The binder covered a mixed surface on its target, a pyridoxamine 5'-phosphate oxidase N-terminal domain-containing protein. Helices and strands there brought hydrophobic side chains together beside a cluster of acidic ones, with arginines and glutamines nearby. All structures and binding effects described here were computed, not measured.

Target sequence: MRKPVPMLDSHLSGDEFLKLIVDSFQSVVFGTVDQNGDPHTNVADIEVLDGNRLIFATTYQKPFYQRLKAHPRISITALKGSETLDSVGFTLTGTATEVNQQYLEQIFDARPEMQQISSNHSERRSILRPFAITPIAGSIYDLRQQPIFQKRIEF

Starting minibinder, 67 residues: ELVIEHVKRTGSTDKDDIELAIATGKKLILFFVDPEQPTPNGEEIKAFAAETLRVAEAAAERNRRAQ

The predicted pose of the binder on its target:
């Protein structure tokens, strides 16, 4: 279950920002570029924070996978809140690189719903491919506060 | 054992079990149903997810009747 976004302030660190993405947002929109240079968006979950990298997975059967392999520079964004003064949003740019299959074990260990899949759906497990996002820069805004909180973070 | 099968077998109304069943179905859709192209076994995956919701509703109804 996604955690509420805590009240944010100027002490928010880069590590805390990355942790928020995993714990409070989890589902994000990816921006990717295909082999023709065309932009695409799709939703995926960020599953684990490993050191300073965000770990996620996708299947090798998706065009998303092909785009990541061809063009590893990506962005991710998410918005939480149903009303303007209830909104928290972020964007992050980074480089997504396929990592060793053993990183799937970290995902399975961290997420009970992933353990359900890994234990009971071996064919589905076999097509998963893990990636790590090395962050470059991000920003986060919090409209729940007066004055509005906004912070840019370089990595 | 899949948590959905545990709930079906025991009649569990445990909120954590029900939430996990729903979350598992949602994750299967997210990983394995592809909006950009036809998905092999996509109908099977959707049926599994729909089943988790039906089992969750049945568990909620059992809980209401026990109250």
């Amino acid at each position: 279950m996604r955690k509420p976004v805590p009240m944010l302030d100027s002490h928010l660190s880069g590590d805390e920002f990355l942790k928020l993405i995993v714990d409070s947002f989890q589902s994000v929109v990816f921006g990717t570029v295909d082999q023709n240079g065309d932009p695409h968006t799709n939703v995926a979950d960020i599953e684990v924070l490993d050191g300073n990298r965000l770990i996620f997975a996708t299947t090798y059967q998706k065009p998303f996978y092909q785009r990541l392999k061809a063009h590893p520079r990506i962005s991710i964004t998410a918005l939480k809140g149903s009303e303007t003064l209830d909104s928290v949003g972020f964007t992050l740019t980074g480089t997504a690189t396929e990592v060793n299959q053993q990183y799937l074990e970290q995902i399975f260990d961290a997420r009970p719903e992933m353990q359900q899949i890994s234990s009971n759906h071996s064919e589905r497990r076999s097509i998963l491919r893990p990636f790590a996002i090395t962050p470059i820069a991000g920003s986060i805004y919090d409209l729940r506060q007066q004055p509005i909180f906004q912070k840019r973070i370089e990595f | 054992e899949l948590v959905i099968e545990h709930v079906k077998r025991t009649g569990s109304t445990d909120k954590d079990d029900i939430e996990l069943a729903i979350a598992t179905g949602k994750k299967l859709i997210l990983f394995f149903v592809d909006p950009e192209q036809p998905t092999p076994n996509g109908e099977e995956i959707k049926a599994f997810a729909a089943e988790t919701l039906r089992v969750a509703e049945a568990a909620a109804e059992r809980n209401r009747r026990a109250q």

Each mutant was made from, and compared with, the best design so far, called the template. Mutated positions belong to the binder, and the residues they touched belong to the target.

## Mutant 1: helix 2

K26H, K27D and F32L came first. K26 had no lasting contact, K27 formed salt bridges with target D45, E47 and E113, and F32 lay against T59, R124, I127 and L128. The mutant ranked far lower and could not be placed reliably on the target. An aspartate facing three acids was probably repelled, although the smaller leucine may also have cost packing.

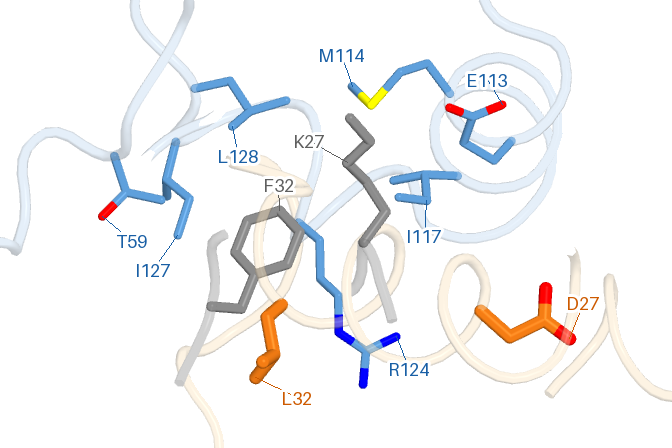
F32L and K27D laid onto the template's pose near target T59, E113 and R124, with old side chains gray, new ones orange and target residues blue. Throughout, dashed lines are the polar contacts of just the one model drawn; the text counts only contacts that most of the models share.

## Mutant 2: two leucines and a lysine

K26Q accompanied L28F and L30M. L28 had touched target I117, while L30 rested on D45 and made a backbone hydrogen bond to K62. The ranking hardly moved. F28 additionally reached target R124 and M30 reached V43, so both sites seemed to accept these side chains without an evident gain.

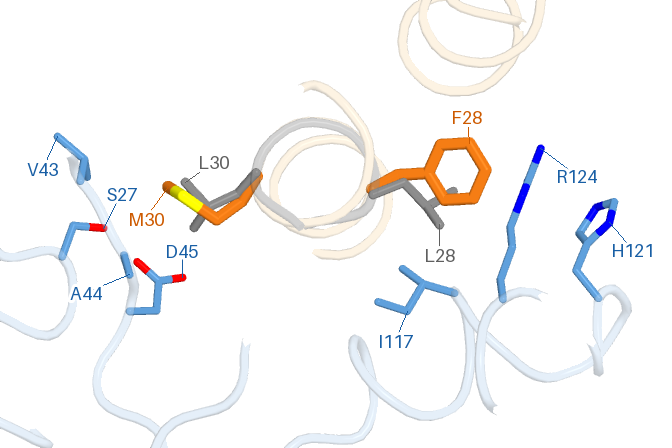
L30M and L28F with target V43, D45, I117 and R124.

## Mutant 3: helix 2 and its following loop

This mutant combined L20N, K26E and E36Y. L20 had covered target P112, E113 and Q116, and E36 had touched P63 and paired with R67. It ranked far lower, with no dependable pose. Asparagine may have been too polar to replace leucine, and the new glutamate may have been repelled by nearby target acids.

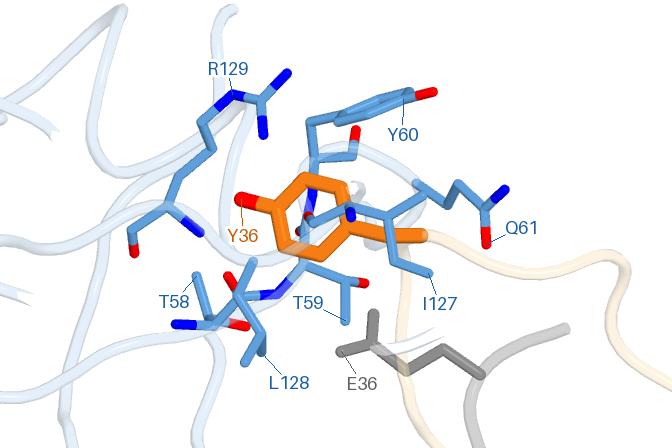
E36Y laid onto the template's pose, with target T59, Y60, Q61 and R129.

## Mutant 4: positions 2, 30 and 31

L2Y and L30I were joined by F31D. L2 had leaned on target Q116 and N120, L30 on D45, and F31 on A57, M114 and L128. The result ranked far lower, and its placement was uncertain. Putting a charge into the hydrophobic site of F31 was the likeliest cause.

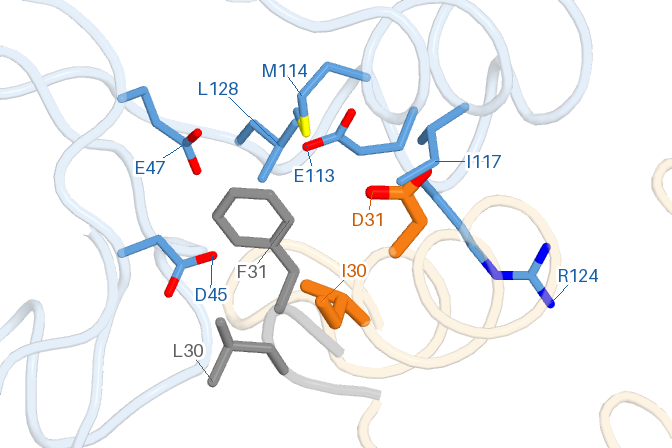
F31D and L30I on the template's pose, near target D45, M114 and L128.

## Mutant 5: positions 2, 20 and 37

L2E and L20W replaced two leucines touching target Q116, while Q37F replaced a glutamine that met P63 and hydrogen-bonded to the Q61 backbone. Together they ranked far lower. No convincing complex emerged, possibly because tryptophan was too bulky for position 20.

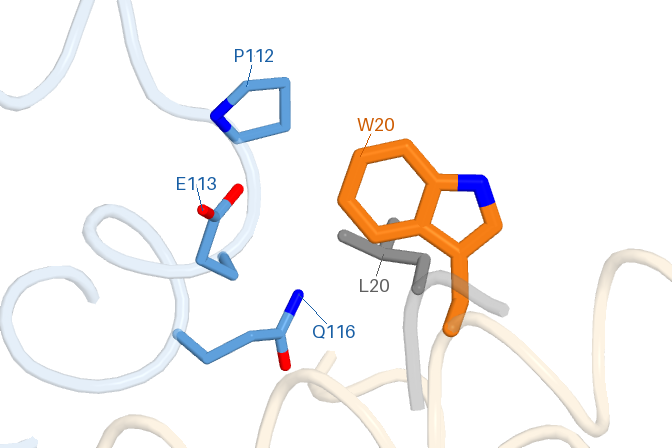
L20W with target P112, E113 and Q116.

## Mutant 6: two polar residues

T24Y enlarged a residue resting on target Q116, and Q37N shortened the one beside Q61 and P63. This pair ranked about level with the template. Y24 added packing on target I117 and H121 and a hydrogen bond to H121, but N37 lost the Q61 bond and binder E36 lost its contacts. Gains and losses may have cancelled.

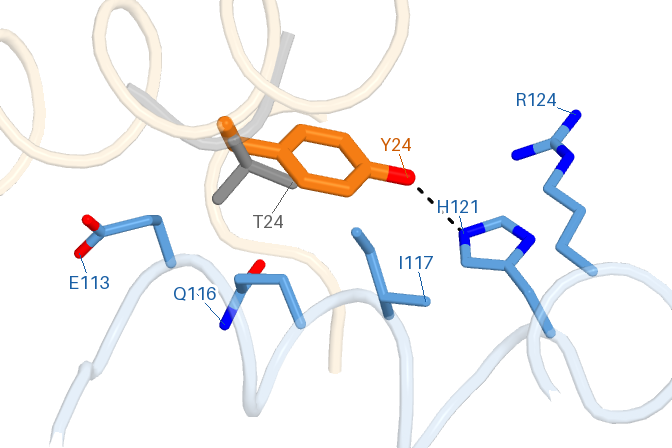
T24Y with target Q116, I117 and H121.

## Mutant 7: two glutamates and a leucine

Next came E19T, L30T and E36L. E19 had only grazed target M1, whereas L30 met D45 and K62, and E36 met P63 and R67. The mutant ranked far lower and lacked a trustworthy pose. Threonine, like isoleucine in mutant 4, branches close to the backbone and may have fitted poorly at helical position 30, though neither was tested alone.

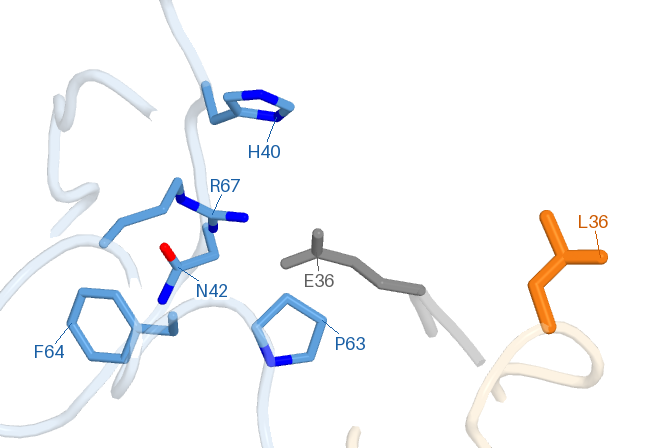
E36L laid onto the template's pose, near target P63, F64 and R67.

## Mutant 8: the loop and helix 3

Q37W was paired with F48E. Q37 had contacted target Q61 and P63, while F48 had no regular partner. This mutant ranked far higher and became the template. W37 lay against Q61 and P63, and E48 formed a salt bridge with R124. Binder K26 also engaged target S27 and D45, and binder F31 reached I117, although L2 and F32 each shed a contact. Offering an acid to the arginine plausibly helped, but the two mutations were not separated here.

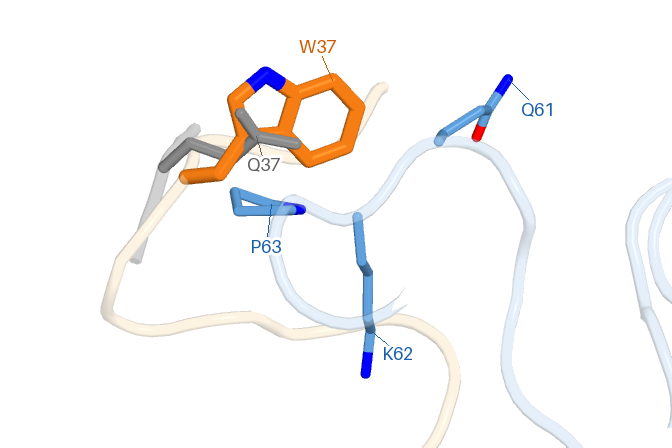
Q37W with target Q61, K62 and P63.

## Mutant 9: positions 2, 27 and 37

The new template received L2Q, K27Y and W37Q. L2 had touched target Q116, K27 the acidic cluster, and W37 both Q61 and P63. The combination ranked far lower. Y27 met target F108 and I117 but formed no salt bridges, Q2 made only glancing contacts, and binder V3 lost its hold on Q116. Q37 recovered its hydrogen bond, leaving the missing positive charge as the leading suspect.

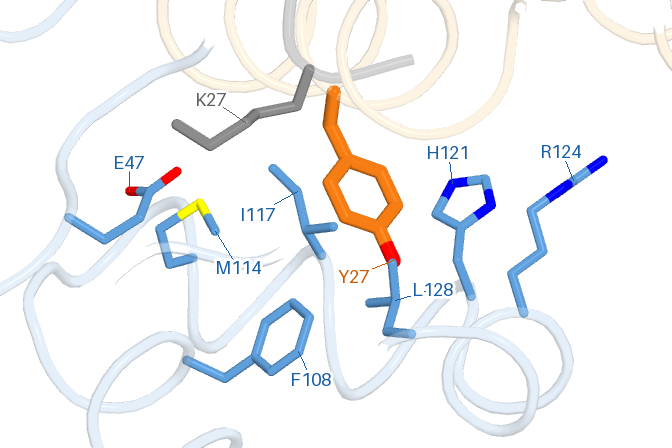
K27Y with target E47, F108, M114 and I117.

## Mutant 10: two arginines

K26R altered a lysine that bonded to target S27 and D45, and N63R altered a residue off the interface. The ranking was essentially unchanged. R26 kept the D45 salt bridge but lost the S27 bond and approached the like-charged target R2, while R63 found no partner. Preserving the bridge may have made the exchange tolerable.

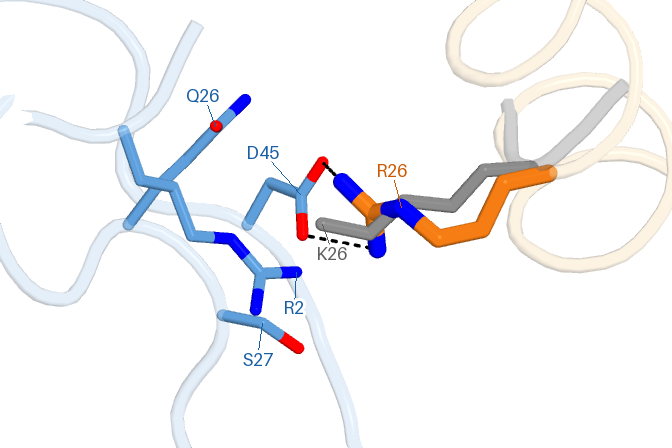
K26R with target R2, Q26, S27 and D45.

## Mutant 11: along helix 2

A23Y, K27R and F32V were tried together. A23 had sat against target E113, K27 among the acids, and F32 against T59, I117, R124 and I127. They ranked far lower, with no reliable bound arrangement. Since position 27 stayed positive, shape probably mattered: tyrosine or arginine may have crowded the interface, or valine left a gap.

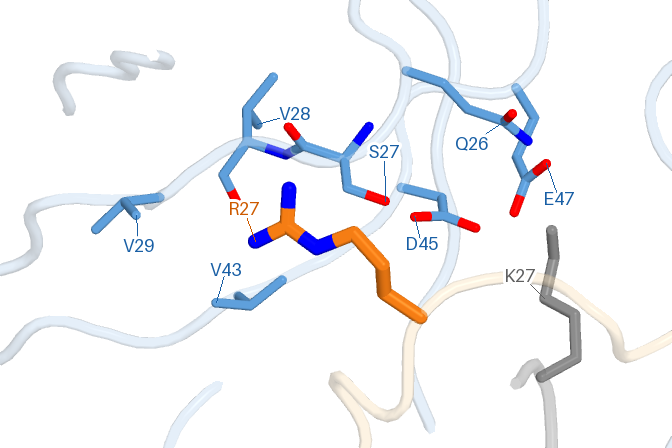
K27R on the template's pose, with target S27, V43, D45 and E47.

## Mutant 12: positions 20 and 48

L20F enlarged the leucine on target P112, E113 and Q116, and E48D shortened the acid paired with R124. The mutant ranked far lower. Both new residues kept the same partners, so their own contacts did not explain the drop. Among shifts elsewhere, binder K27 lost its E113 salt bridge, and V3 and T24 stopped packing against Q116, suggesting that the binder sat differently.

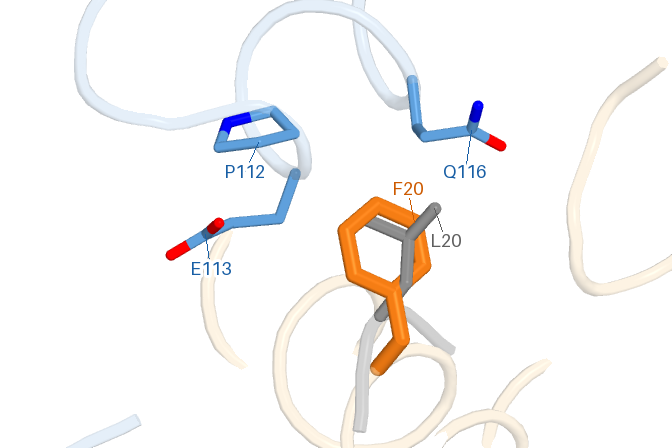
L20F with target P112, E113 and Q116.

## Mutant 13: positions 2, 37 and 57

L2N, W37D and E57R followed. L2 had touched target Q116 and W37 had covered Q61 and P63, while E57 had no stable partner. This design ranked lower. N2 and D37 only brushed the target, and R57 stayed clear. Binder F31 lost its backbone bond to K62 and E36 its bridge to R67, so aspartate may have loosened the loop's fit.

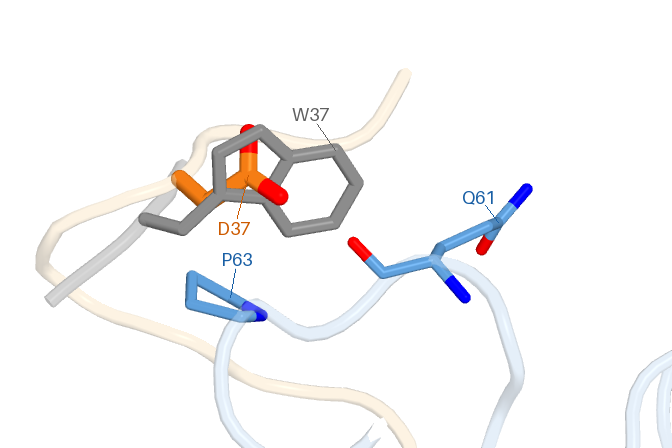
W37D with target Q61 and P63.

## Mutant 14: positions 20, 36 and 45

L20F returned with E36K and I45L. L20 had rested on the target helix around E113, E36 had paired with R67, and I45 had skimmed R124. The trio ranked far lower, and no pose could be trusted. Extra bulk at position 20 was a plausible cause, shared with mutant 12, although the other mutations could have contributed.

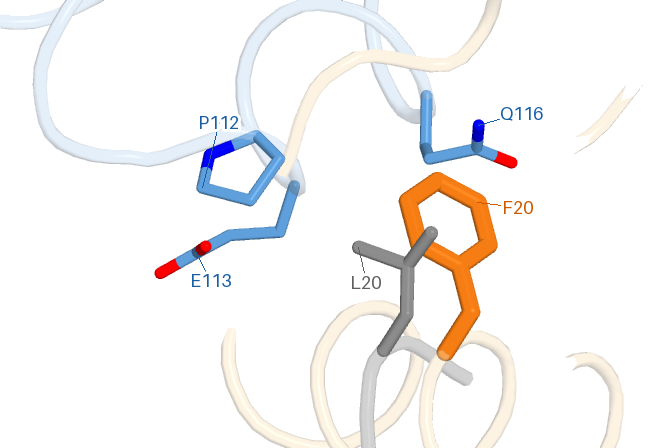
L20F laid onto the template's pose, beside target P112, E113 and Q116.

## Mutant 15: positions 27 and 32

K27N removed the charge facing the target's acids, and F32Y added a hydroxyl to the ring on T59, I117, R124 and I127. The pair ranked lower. N27 touched only I117, whereas Y32 kept its packing and hydrogen-bonded to the R124 backbone. That bond apparently could not offset the lost salt bridges.

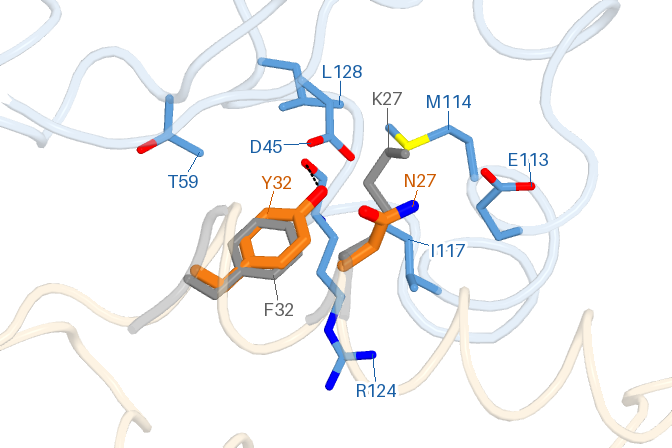
F32Y and K27N with target D45, T59, E113, I117 and R124.

## Mutant 16: positions 2, 19 and 20

In L2F, E19K and L20M, the outgoing leucines had both touched target Q116, and the glutamate had touched M1. The mutant ranked far lower, with its position on the target unresolved. No single cause could be assigned, but the result again suggested that position 20 suited leucine's shape.

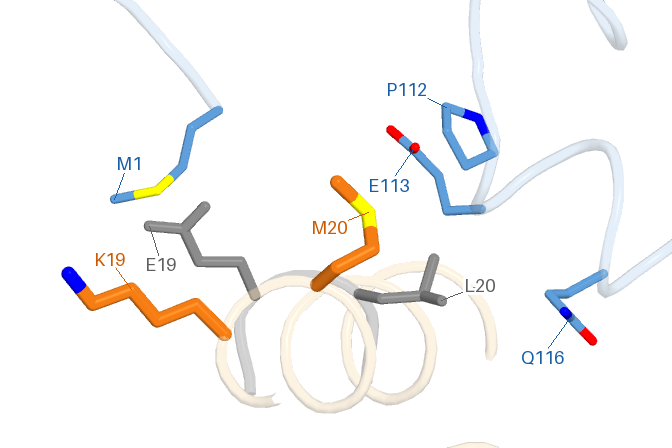
L20M and E19K with target M1, P112, E113 and Q116.

## Mutant 17: helix 1 and the loop

V3I was combined with W37G. V3 had held target Q116 through packing and a backbone hydrogen bond, and W37 had lain on Q61 and P63. These mutations ranked lower than the template. I3 preserved both interactions, but G37 had no lasting contact, so lost packing or a more flexible loop was the likelier explanation.

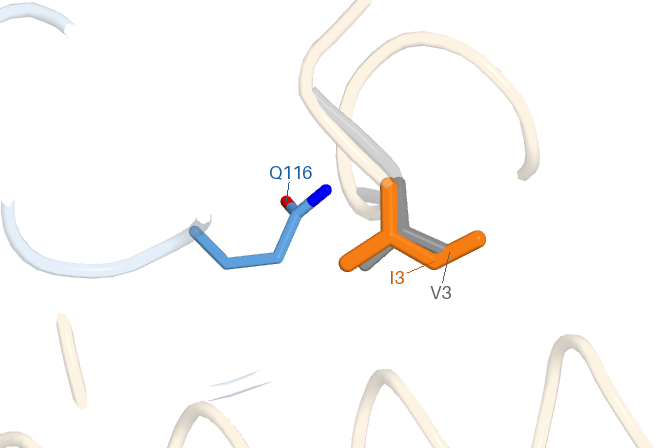
V3I with target Q116.

## Mutant 18: positions 31 and 36

F31Y modified the ring against target M114, I117 and L128, while E36K reversed the charge paired with R67. The mutant ranked about the same as the template. Y31 stayed in the hydrophobic site and hydrogen-bonded to target E47, while K36 made no steady contact. Either the R67 bridge mattered little or the new bonds compensated for it.

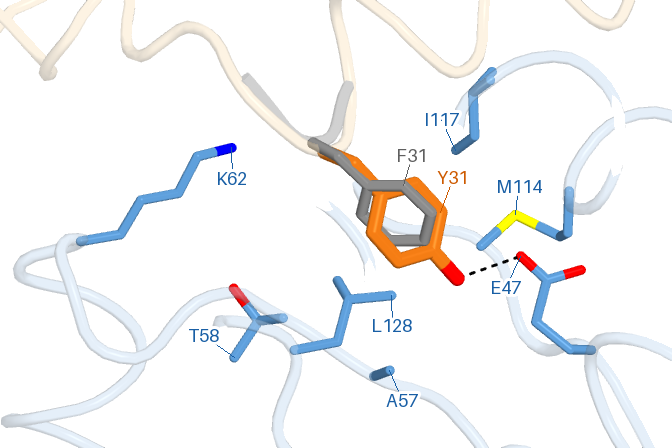
F31Y with target E47, A57, M114 and L128.

## Mutant 19: positions 26, 37 and 52

K26R, W37Q and T52Y were made together. K26 had bonded to target S27 and D45, W37 had covered Q61 and P63, and T52 had no regular partner. The mutant ranked higher and became the template. R26 bridged to D45 despite lying near target R2, Q37 regained its Q61 backbone bond, and Y52 just grazed Q116. These contacts did not clearly explain the gain, especially as K26R had appeared in the neutral mutant 10.

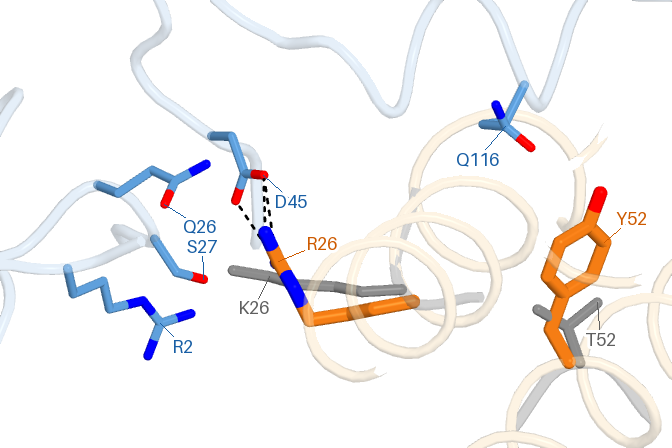
K26R and T52Y with target R2, S27, D45 and Q116.

## The design and its target

Mutant 19 was the best design overall and ranked far higher than the start, with a confidently predicted interface. It carried K26R, F48E and T52Y, position 37 having returned to glutamine.

Final sequence: ELVIEHVKRTGSTDKDDIELAIATGRKLILFFVDPEQPTPNGEEIKAEAAEYLRVAEAAAERNRRAQ

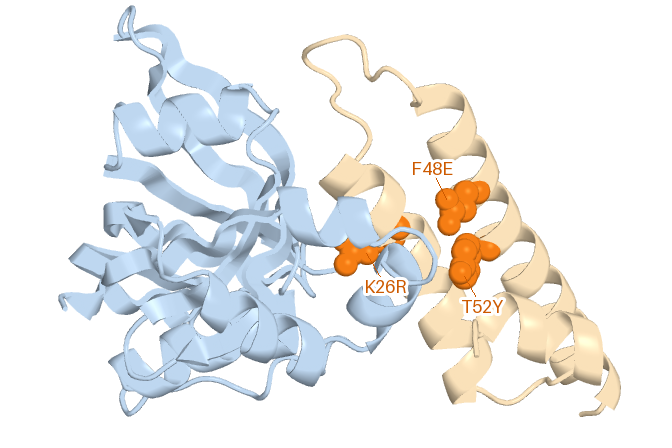
The whole final complex, with the target pale blue, the binder pale orange and the side chains that differ from the start as orange spheres.

The predictions favored an interface carried by binder helix 2, although every mutant combined mutations, so preferences at single positions remain inferences. Lysine at 27 served the target's D45, E47 and E113, supported by lysine or arginine at 26. Aromatic rings at 31 and 32 covered the hydrophobic surface around target M114, I117, I127 and L128, and leucine at 20 fitted against P112, E113 and Q116. Outside that helix, the favored designs offered glutamate at 48 to target R124, and glutamine or tryptophan at 37 to Q61 and P63.

The changes to avoid, by the same predictions, were replacing binder L20 or K27, putting an acid at 31, shrinking 32, placing isoleucine or threonine at 30, and reducing 37 to aspartate or glycine.